Student: The target is an ankyrin repeat protein from Leptospira interrogans.

Target sequence: MQDLLLKAISAEDELQIQELIAKGADPNQMIYVRSLKVPLWFSALPISFSGGVKFKSNALRALLSSGADLNALSNSGESAMETLLYYCKGDTRFEESAKALLDAGIDLNAHKEESSSILRSAVYAKTASVRKVSFLLQAGADVNLADKITGKLL

Starting binder: SYLSYEQFKQILLQIFPQLLTLMAAVKHKKPSKAALKRFESMLEYLEMLEEKLDKQAEEQEDDESDDEKEEVEDVKMAIKILKKIIRKQIKKQ

Backbone model:
């Protein structure tokens, strides 16, 4: 059932996604997706170490409407948005998928502990780009979260 | 002098963390006199960059490819967003 759900996501088959989840497929199950250990529904996102993965926007909508947990974390403790920042190489694909997550209500300003803000993650990622940082700033990412060390030096 | 798109991008990527650091120190309160002065300096620098980009794009318009025009628009958008954020910090008074 897990493999069938992944196939349906890859094909962007919204009805099949809904049907499989109704039959007990778990969109939140932690699995390996393109070498990343993430919730199964992250497979709709354009993430990989190698790049070139397309955003499956219709699949994402079906997953989120069918019980995908928007706030689920990867094995590394990274949100869907953080995973995009680190593993989505294209600015257009990032903007499209990040907008879809924002429209679904993802909280850009949530962090669990003393971790840096989403904006700090965006500016220090290997995949950092002017468009990604500008997008997050424009979307209202909290610019006032302090890095403890940085705040003391000002 | 002439700046390439890559050079504009590198300058902006250096400005982002500086702005975030300064904003973190101010938090949600009004900026100190020193912080205000730094915001104003960053705004002036960004205005200079925007003017430089506009002049270079105008002078090269007939020779620019579609990819180069798209890169110019990306840099212009980033500058405008940064200026808006900084102006908001200055107006917190």

Tutor: All structures and outcomes here are computed predictions rather than measurements, so real binding may differ.

Student: The first step changes the binder with L20->Y, A25->E and A78->V. L20 rests against target V123, A25 has no steady contact, and A78 grazes target V130 and S134. Could this cost the binder some of its grip?

Tutor: Yes, the predicted grip loosens greatly, and no reliable bound arrangement emerges. With three changes together, none can be singled out.

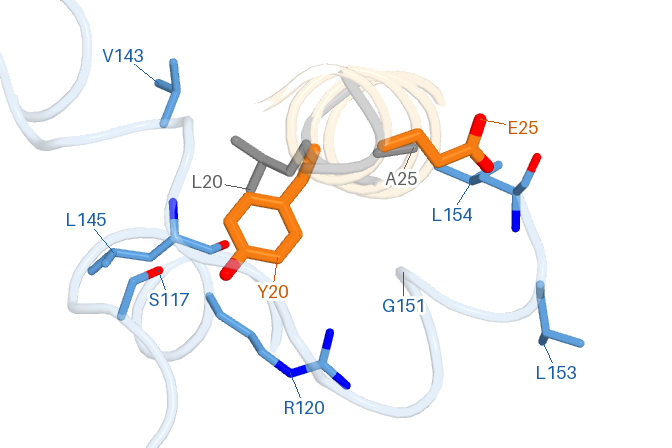
L20->Y and A25->E overlaid on the earlier pose, with old side chains gray, new ones orange, and target residues including R120, V143 and L145 blue. Each close-up shows one of several predicted models, with close polar atoms joined by dashes; the discussion ignores those that don't recur across predictions.

Student: Back on the starting design, sort L20->V, K27->R and I81->N into one of three bins: stronger, weaker or no change. L20 meets target V123, loop residue K27 brushes target N144, and I81 in helix 3 lies against target S134, L137 and Q138.

Tutor: A much weaker binder is predicted, with no dependable placement. Shortening one nonpolar contact and making another polar may remove too much buried hydrophobic surface.

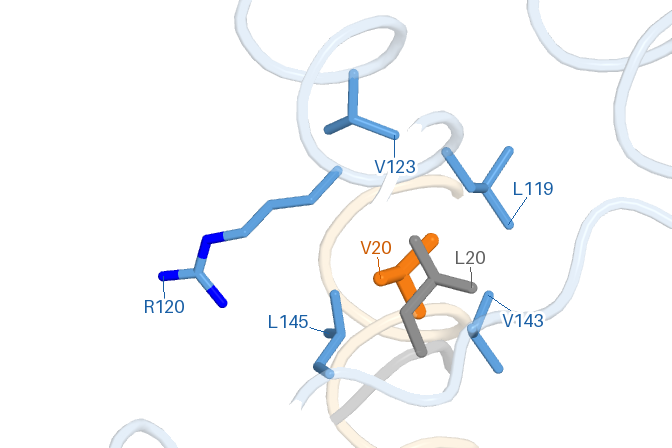
L20->V with target L119, R120, V123, V143 and L145.

Student: How would L12->I, E70->S and L82->R change engagement? L12 in helix 1 touches target V130, E70 only just reaches target R131, and L82 has no lasting contact.

Tutor: They weaken predicted engagement sharply, leaving the binder's position uncertain. Isoleucine may fit V130 differently, or arginine may unsettle the binder's helix 3, but these effects aren't separated.

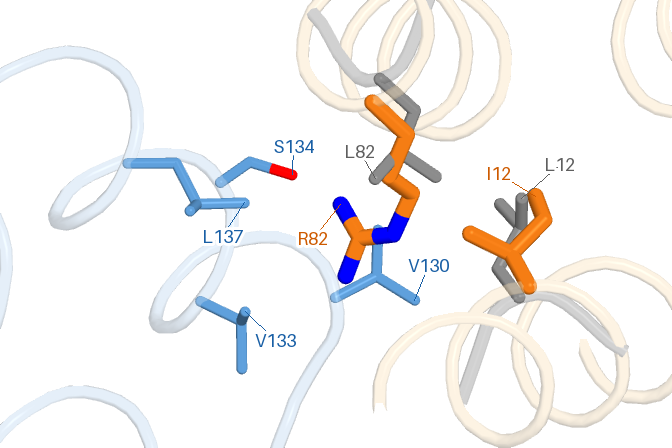
L12->I and L82->R overlaid on the earlier pose, with target V130, V133, S134 and L137.

Student: Are L20->E, E70->Q and I81->L likely to strengthen binding? They alter the contact with target V123, the light touch on R131, and the packing around L137.

Tutor: No, they probably weaken it greatly; no convincing complex is predicted. Burying a charge beside target V123 could be costly, though the other changes may contribute.

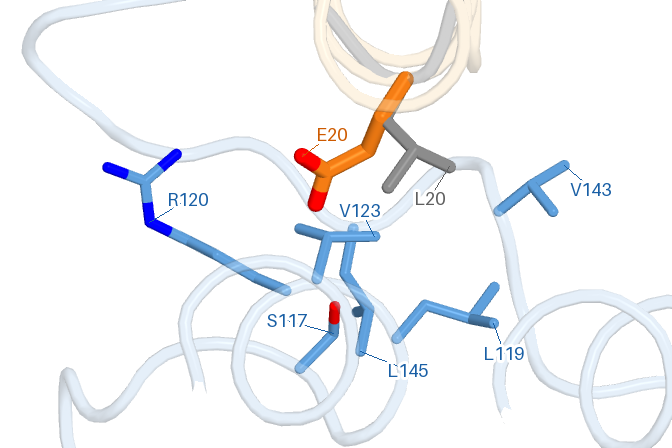
L20->E overlaid on the earlier pose, with target L119, R120, V123 and V143.

Student: Would F16->L, L22->V and I85->A make the binder better? F16 in helix 1 covers target V123, V130 and V133, I85 in helix 3 meets target L137, and L22 has no steady partner.

Tutor: Probably not; it looks far worse, with no trustworthy docking predicted. All three side chains shrink, plausibly leaving gaps over the target's hydrophobic surface.

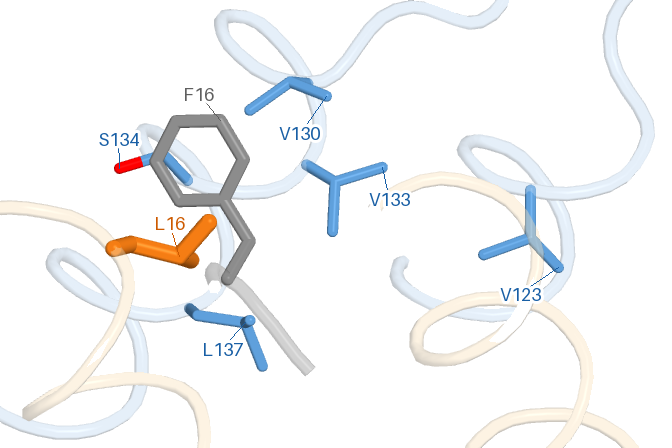
F16->L with target V123, V130, V133 and L137.

Student: I'm deciding whether to order the K9->R, L20->M and A24->E variant. In helix 1, K9 touches target V130, L20 touches target V123, and A24 skims target A146. Does it bind better or worse than the running best?

Tutor: Worse; predicted binding drops steeply, and no clear pose remains. Glutamate may be unwelcome near target A146, but that is a guess. The starting design remains the running best.

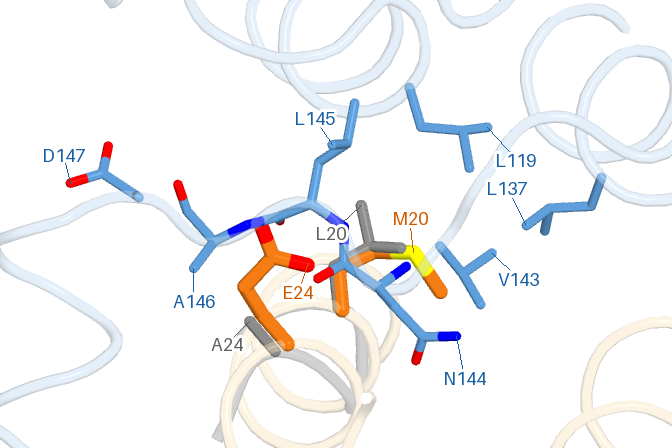
L20->M and A24->E overlaid on the earlier pose, with target L119, V143, N144 and A146.

Student: Could L20->F alone, replacing that leucine against target V123, cost some grip?

Tutor: No, the predicted grip tightens greatly, and this becomes the running best. F20 reaches target L119, V123, V133, L137 and V143, so its ring seems to fill a hydrophobic pocket more fully in this design. Binder M23 and K27 also gain backbone hydrogen bonds to target N144, while the salt bridge to target R131 passes from binder D74 to E70.

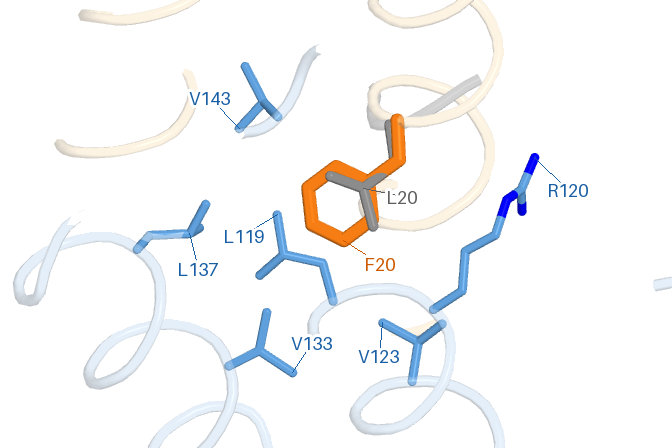
L20->F with target L119, V123, V133, L137 and V143.

Student: With F20 carried forward, which bin takes L53->V: stronger, weaker or no change? L53 sits in helix 2, without steady target contact.

Tutor: Weaker, by a large predicted margin. V53 makes no steady contact either, yet both backbone hydrogen bonds to target N144 disappear. Direct contacts don't explain this; perhaps leucine supports the binder's own fold.

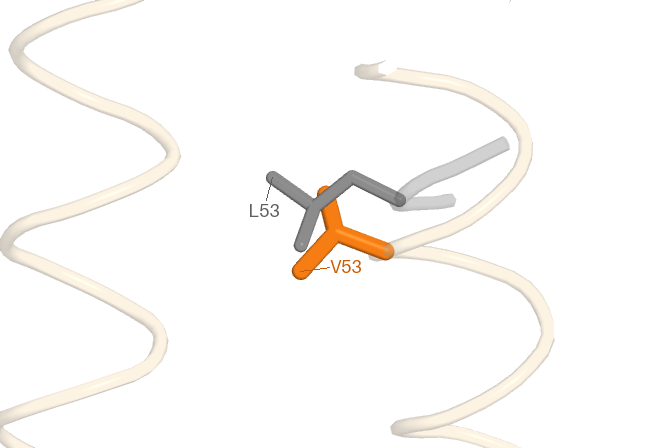
L53->V, with no target residue close enough to be drawn.

Student: How would H28->G, Y45->F and K91->A change engagement? Loop residue H28 leans on target N144, while Y45 in helix 2 and K91 in helix 3 have no stable contact.

Tutor: They weaken modelled engagement greatly. G28 loses the contact and the binder shifts, with L13 leaving target S129 and V130 and M23 losing its bond to target N144. Glycine may loosen the loop, though its effect isn't isolated.

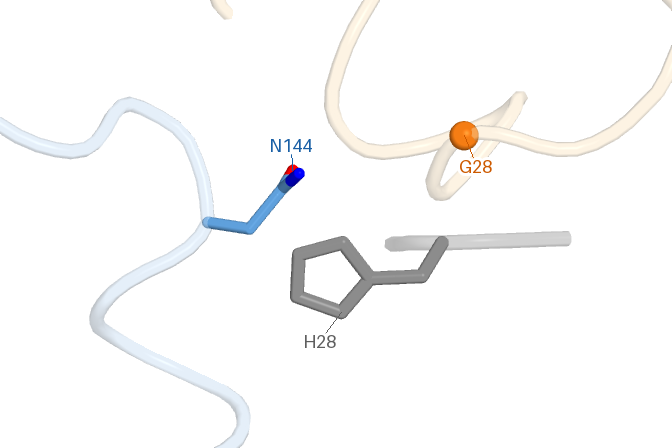
H28->G with target N144.

Student: Is T21->A likely to strengthen binding? T21 is in helix 1 and has no consistent target contact.

Tutor: No, the prediction is about neutral. A21 also lacks a steady partner, suggesting that threonine's hydroxyl contributes little here. The running best keeps T21.

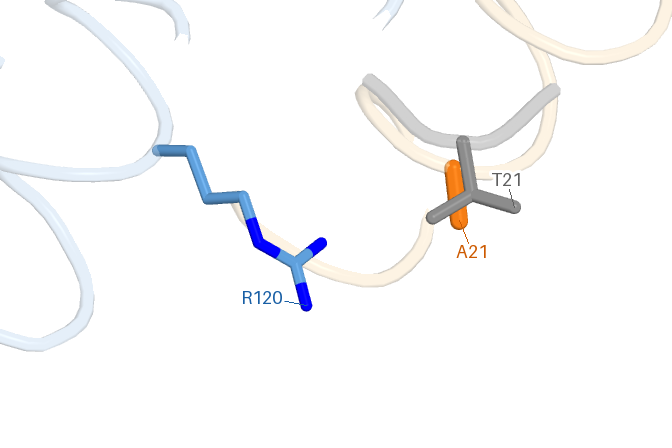
T21->A with target R120.

Student: Would K27->H make the binder better? K27 makes a backbone hydrogen bond to target N144.

Tutor: Probably not; predicted binding looks unchanged, so K27 stays. H27 only grazes target N144, while binder I85 gains contact with target V143. The loss and gain may offset each other, or both may be minor.

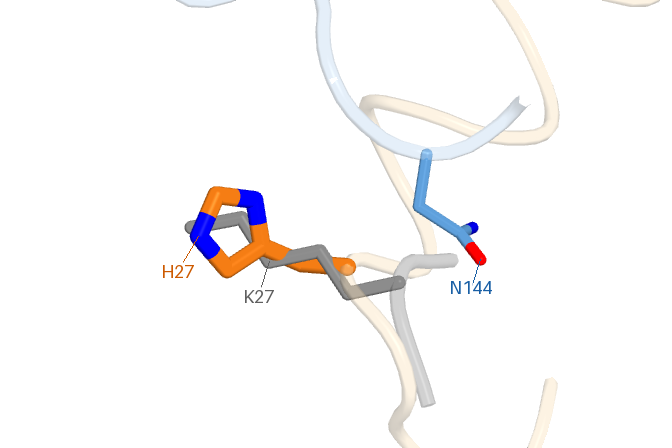
K27->H with target N144.

Student: Suppose I order L13->F, F16->T and T21->E together. L13 lies against target S129 and V130, F16 now covers target V130, V133 and L137, and T21 has no steady contact. Better or worse than the running best?

Tutor: Worse; expected binding drops sharply, and the binder has no reliable placement. Trading a ring for small, polar threonine could uncover the hydrophobic patch, while F13 might crowd its neighbours.

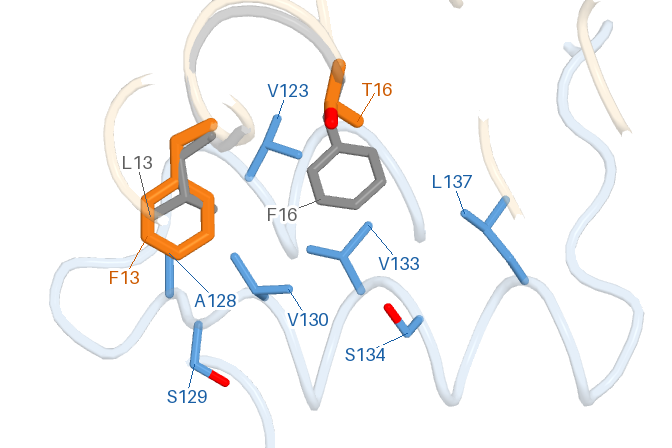
L13->F and F16->T overlaid on the earlier pose, with target S129, V130, V133 and L137.

Student: Could K9->E, P17->A and D54->K cost some grip? K9 touches target V130, P17 in helix 1 touches target V123, and D54 in helix 2 has no regular partner.

Tutor: No, the predicted grip tightens, and all three join the running best. E9 contacts target S129 and V130 and hydrogen-bonds to the V130 backbone. A17 just brushes target V123 and Y124, and K54 has no steady contact. Binder L13 gains target A128 and binder A24 gains target A146, although F16 loses target V130 and binder D74 nears the like-charged target D91. The new hydrogen bond may help, as may removing proline from a helix, but the credit can't be divided.

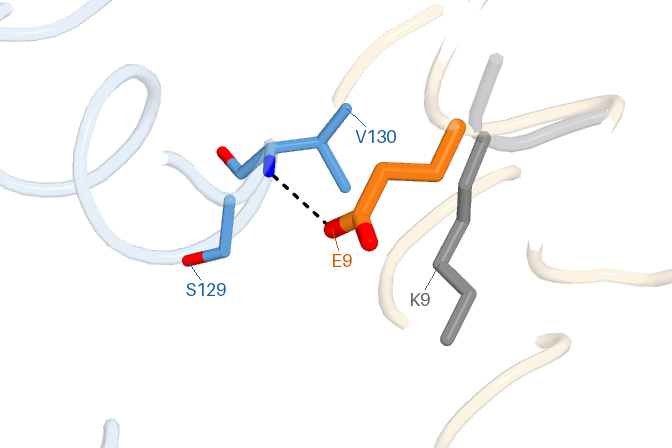
K9->E with target S129 and V130.

Student: On that new design, sort F20->V: stronger, weaker or no change? F20 nestles among target L119, V123, V133 and L137.

Tutor: Much weaker, by prediction. V20 only skims target V123 and T150. Contacts appear elsewhere, including a salt bridge from binder D74 to target R131, but binder T21 and M23 lose hydrogen bonds to target R120 and N144, and A24 leaves target A146. Valine is probably too short for the pocket.

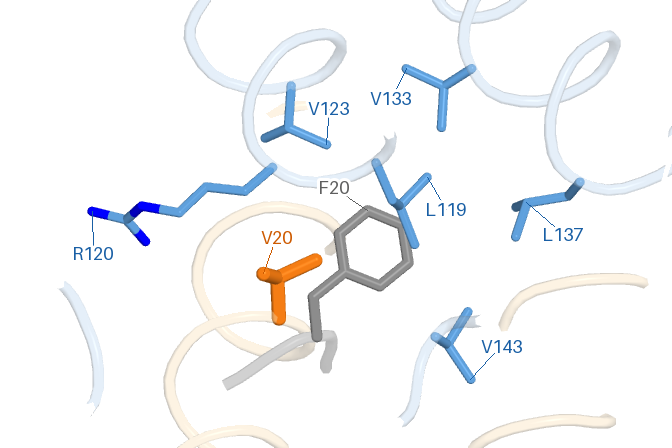
F20->V with target L119, V123, V133 and L137.

Student: How would E9->T, L13->Y and I81->Y change engagement? E9 bonds to the target's V130 backbone, L13 lies along target A128 to V130, and I81 meets target S134, L137 and Q138.

Tutor: They weaken predicted engagement severely, with no credible bound pose. The tyrosines may be too bulky, and threonine may be too short to keep the hydrogen bond.

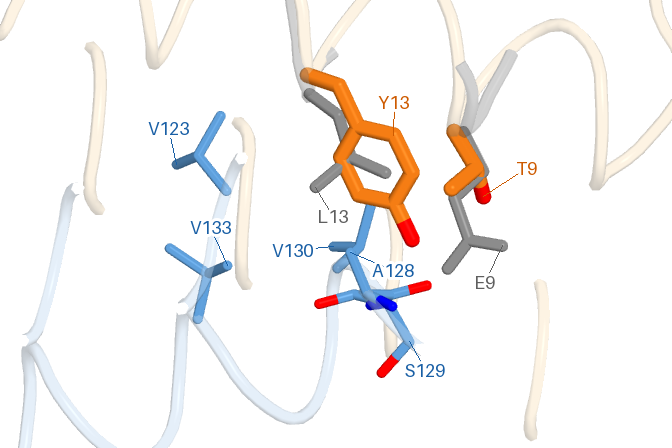
L13->Y and E9->T with target A128, S129 and V130.

Student: Are E9->Q, L12->R and D74->G likely to strengthen binding? E9 and L12 both contact target V130, while D74 in helix 3 rests against target R131, near target D91.

Tutor: No, they are expected to weaken it greatly, and the complex is left uncertain. Any relief of charge repulsion may be outweighed by putting arginine against a nonpolar valine and glycine within a helix.

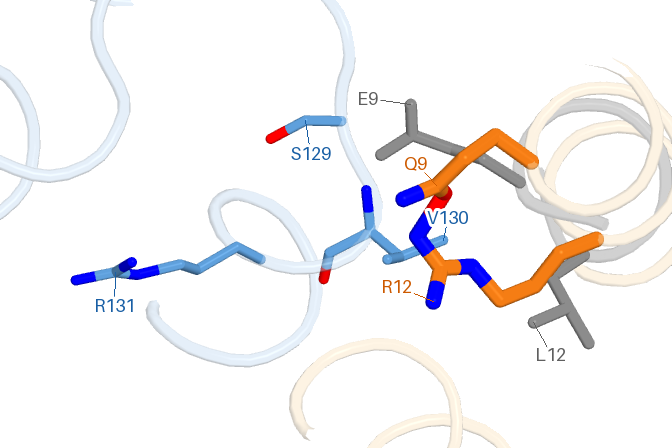
E9->Q and L12->R overlaid on the earlier pose, with target S129, V130 and R131.

Student: Would F20->L make the binder better? It replaces the ring touching target L119, V123, V133 and L137 with the original leucine.

Tutor: Probably not; predicted binding looks about the same, so F20 stays. L20 contacts target L119, R120 and V143, while binder K27 loses its bond to target N144. The ring's earlier advantage seems to depend on context: with E9, A17 and K54 present, leucine may sit well enough.

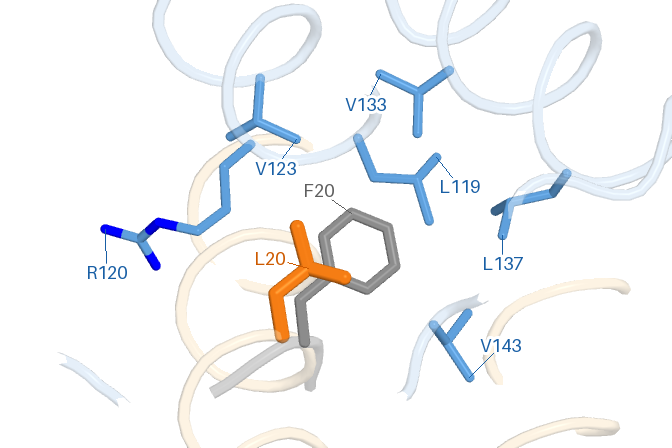
F20->L with target L119, R120, V123 and V143.

Student: And if I order F20->N, putting asparagine among those same target residues, does it bind better or worse than the running best?

Tutor: Worse; computed binding falls steeply, with no dependable pose. A short, polar amide probably neither fills the pocket nor finds partners to replace the water it sheds.

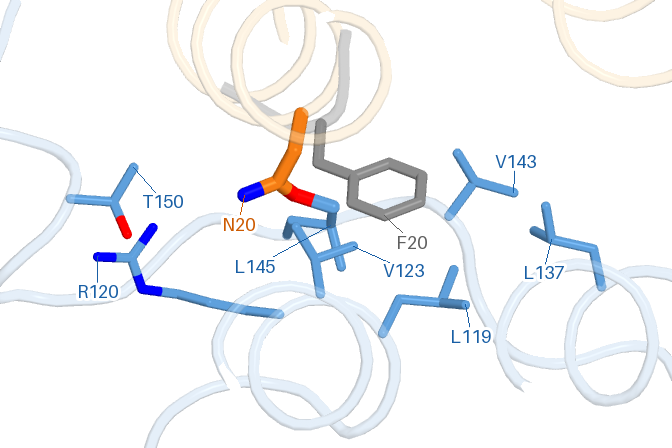
F20->N with target L119, V123, L137 and V143.

Student: Which design comes out best overall?

Tutor: The one carrying K9->E, P17->A, L20->F and D54->K. It is predicted to bind far better than the start, with a confidently modelled interface.

Final sequence: SYLSYEQFEQILLQIFAQLFTLMAAVKHKKPSKAALKRFESMLEYLEMLEEKLKKQAEEQEDDESDDEKEEVEDVKMAIKILKKIIRKQIKKQ

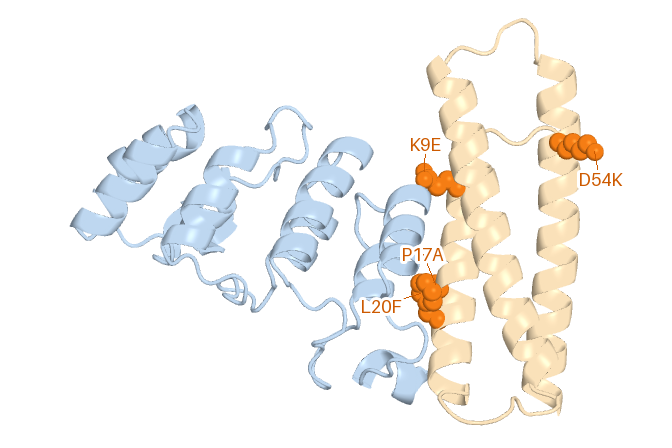
The whole final complex, with the target pale blue, the binder pale orange, and side chains that differ from the start as orange spheres.

Student: So what does this target want from a binder?

Tutor: The predictions favor nonpolar side chains from binder helices 1 and 3 covering target L119, V123, V130, V133 and L137. Binder position 20 gives the clearest evidence: it needs a sizeable hydrophobic residue, phenylalanine or, in the final background, leucine. Binder L12, L13, F16, A78, I81 and I85 complete that surface, though their preferences are inferred only from contacts and grouped changes.

Around this patch, the favored design has polar anchors: binder E9 to the target's V130 backbone, T21 to target R120, E70 to target R131, and backbone hydrogen bonds from M23 and K27 to target N144. Not all seem essential, since K27's bond can go with little predicted effect.

The predictions argue against short or polar residues at position 20 and, more tentatively, against charge or large size changes elsewhere in the hydrophobic patch. They also favor keeping binder L53, which seems to matter even without a steady target contact.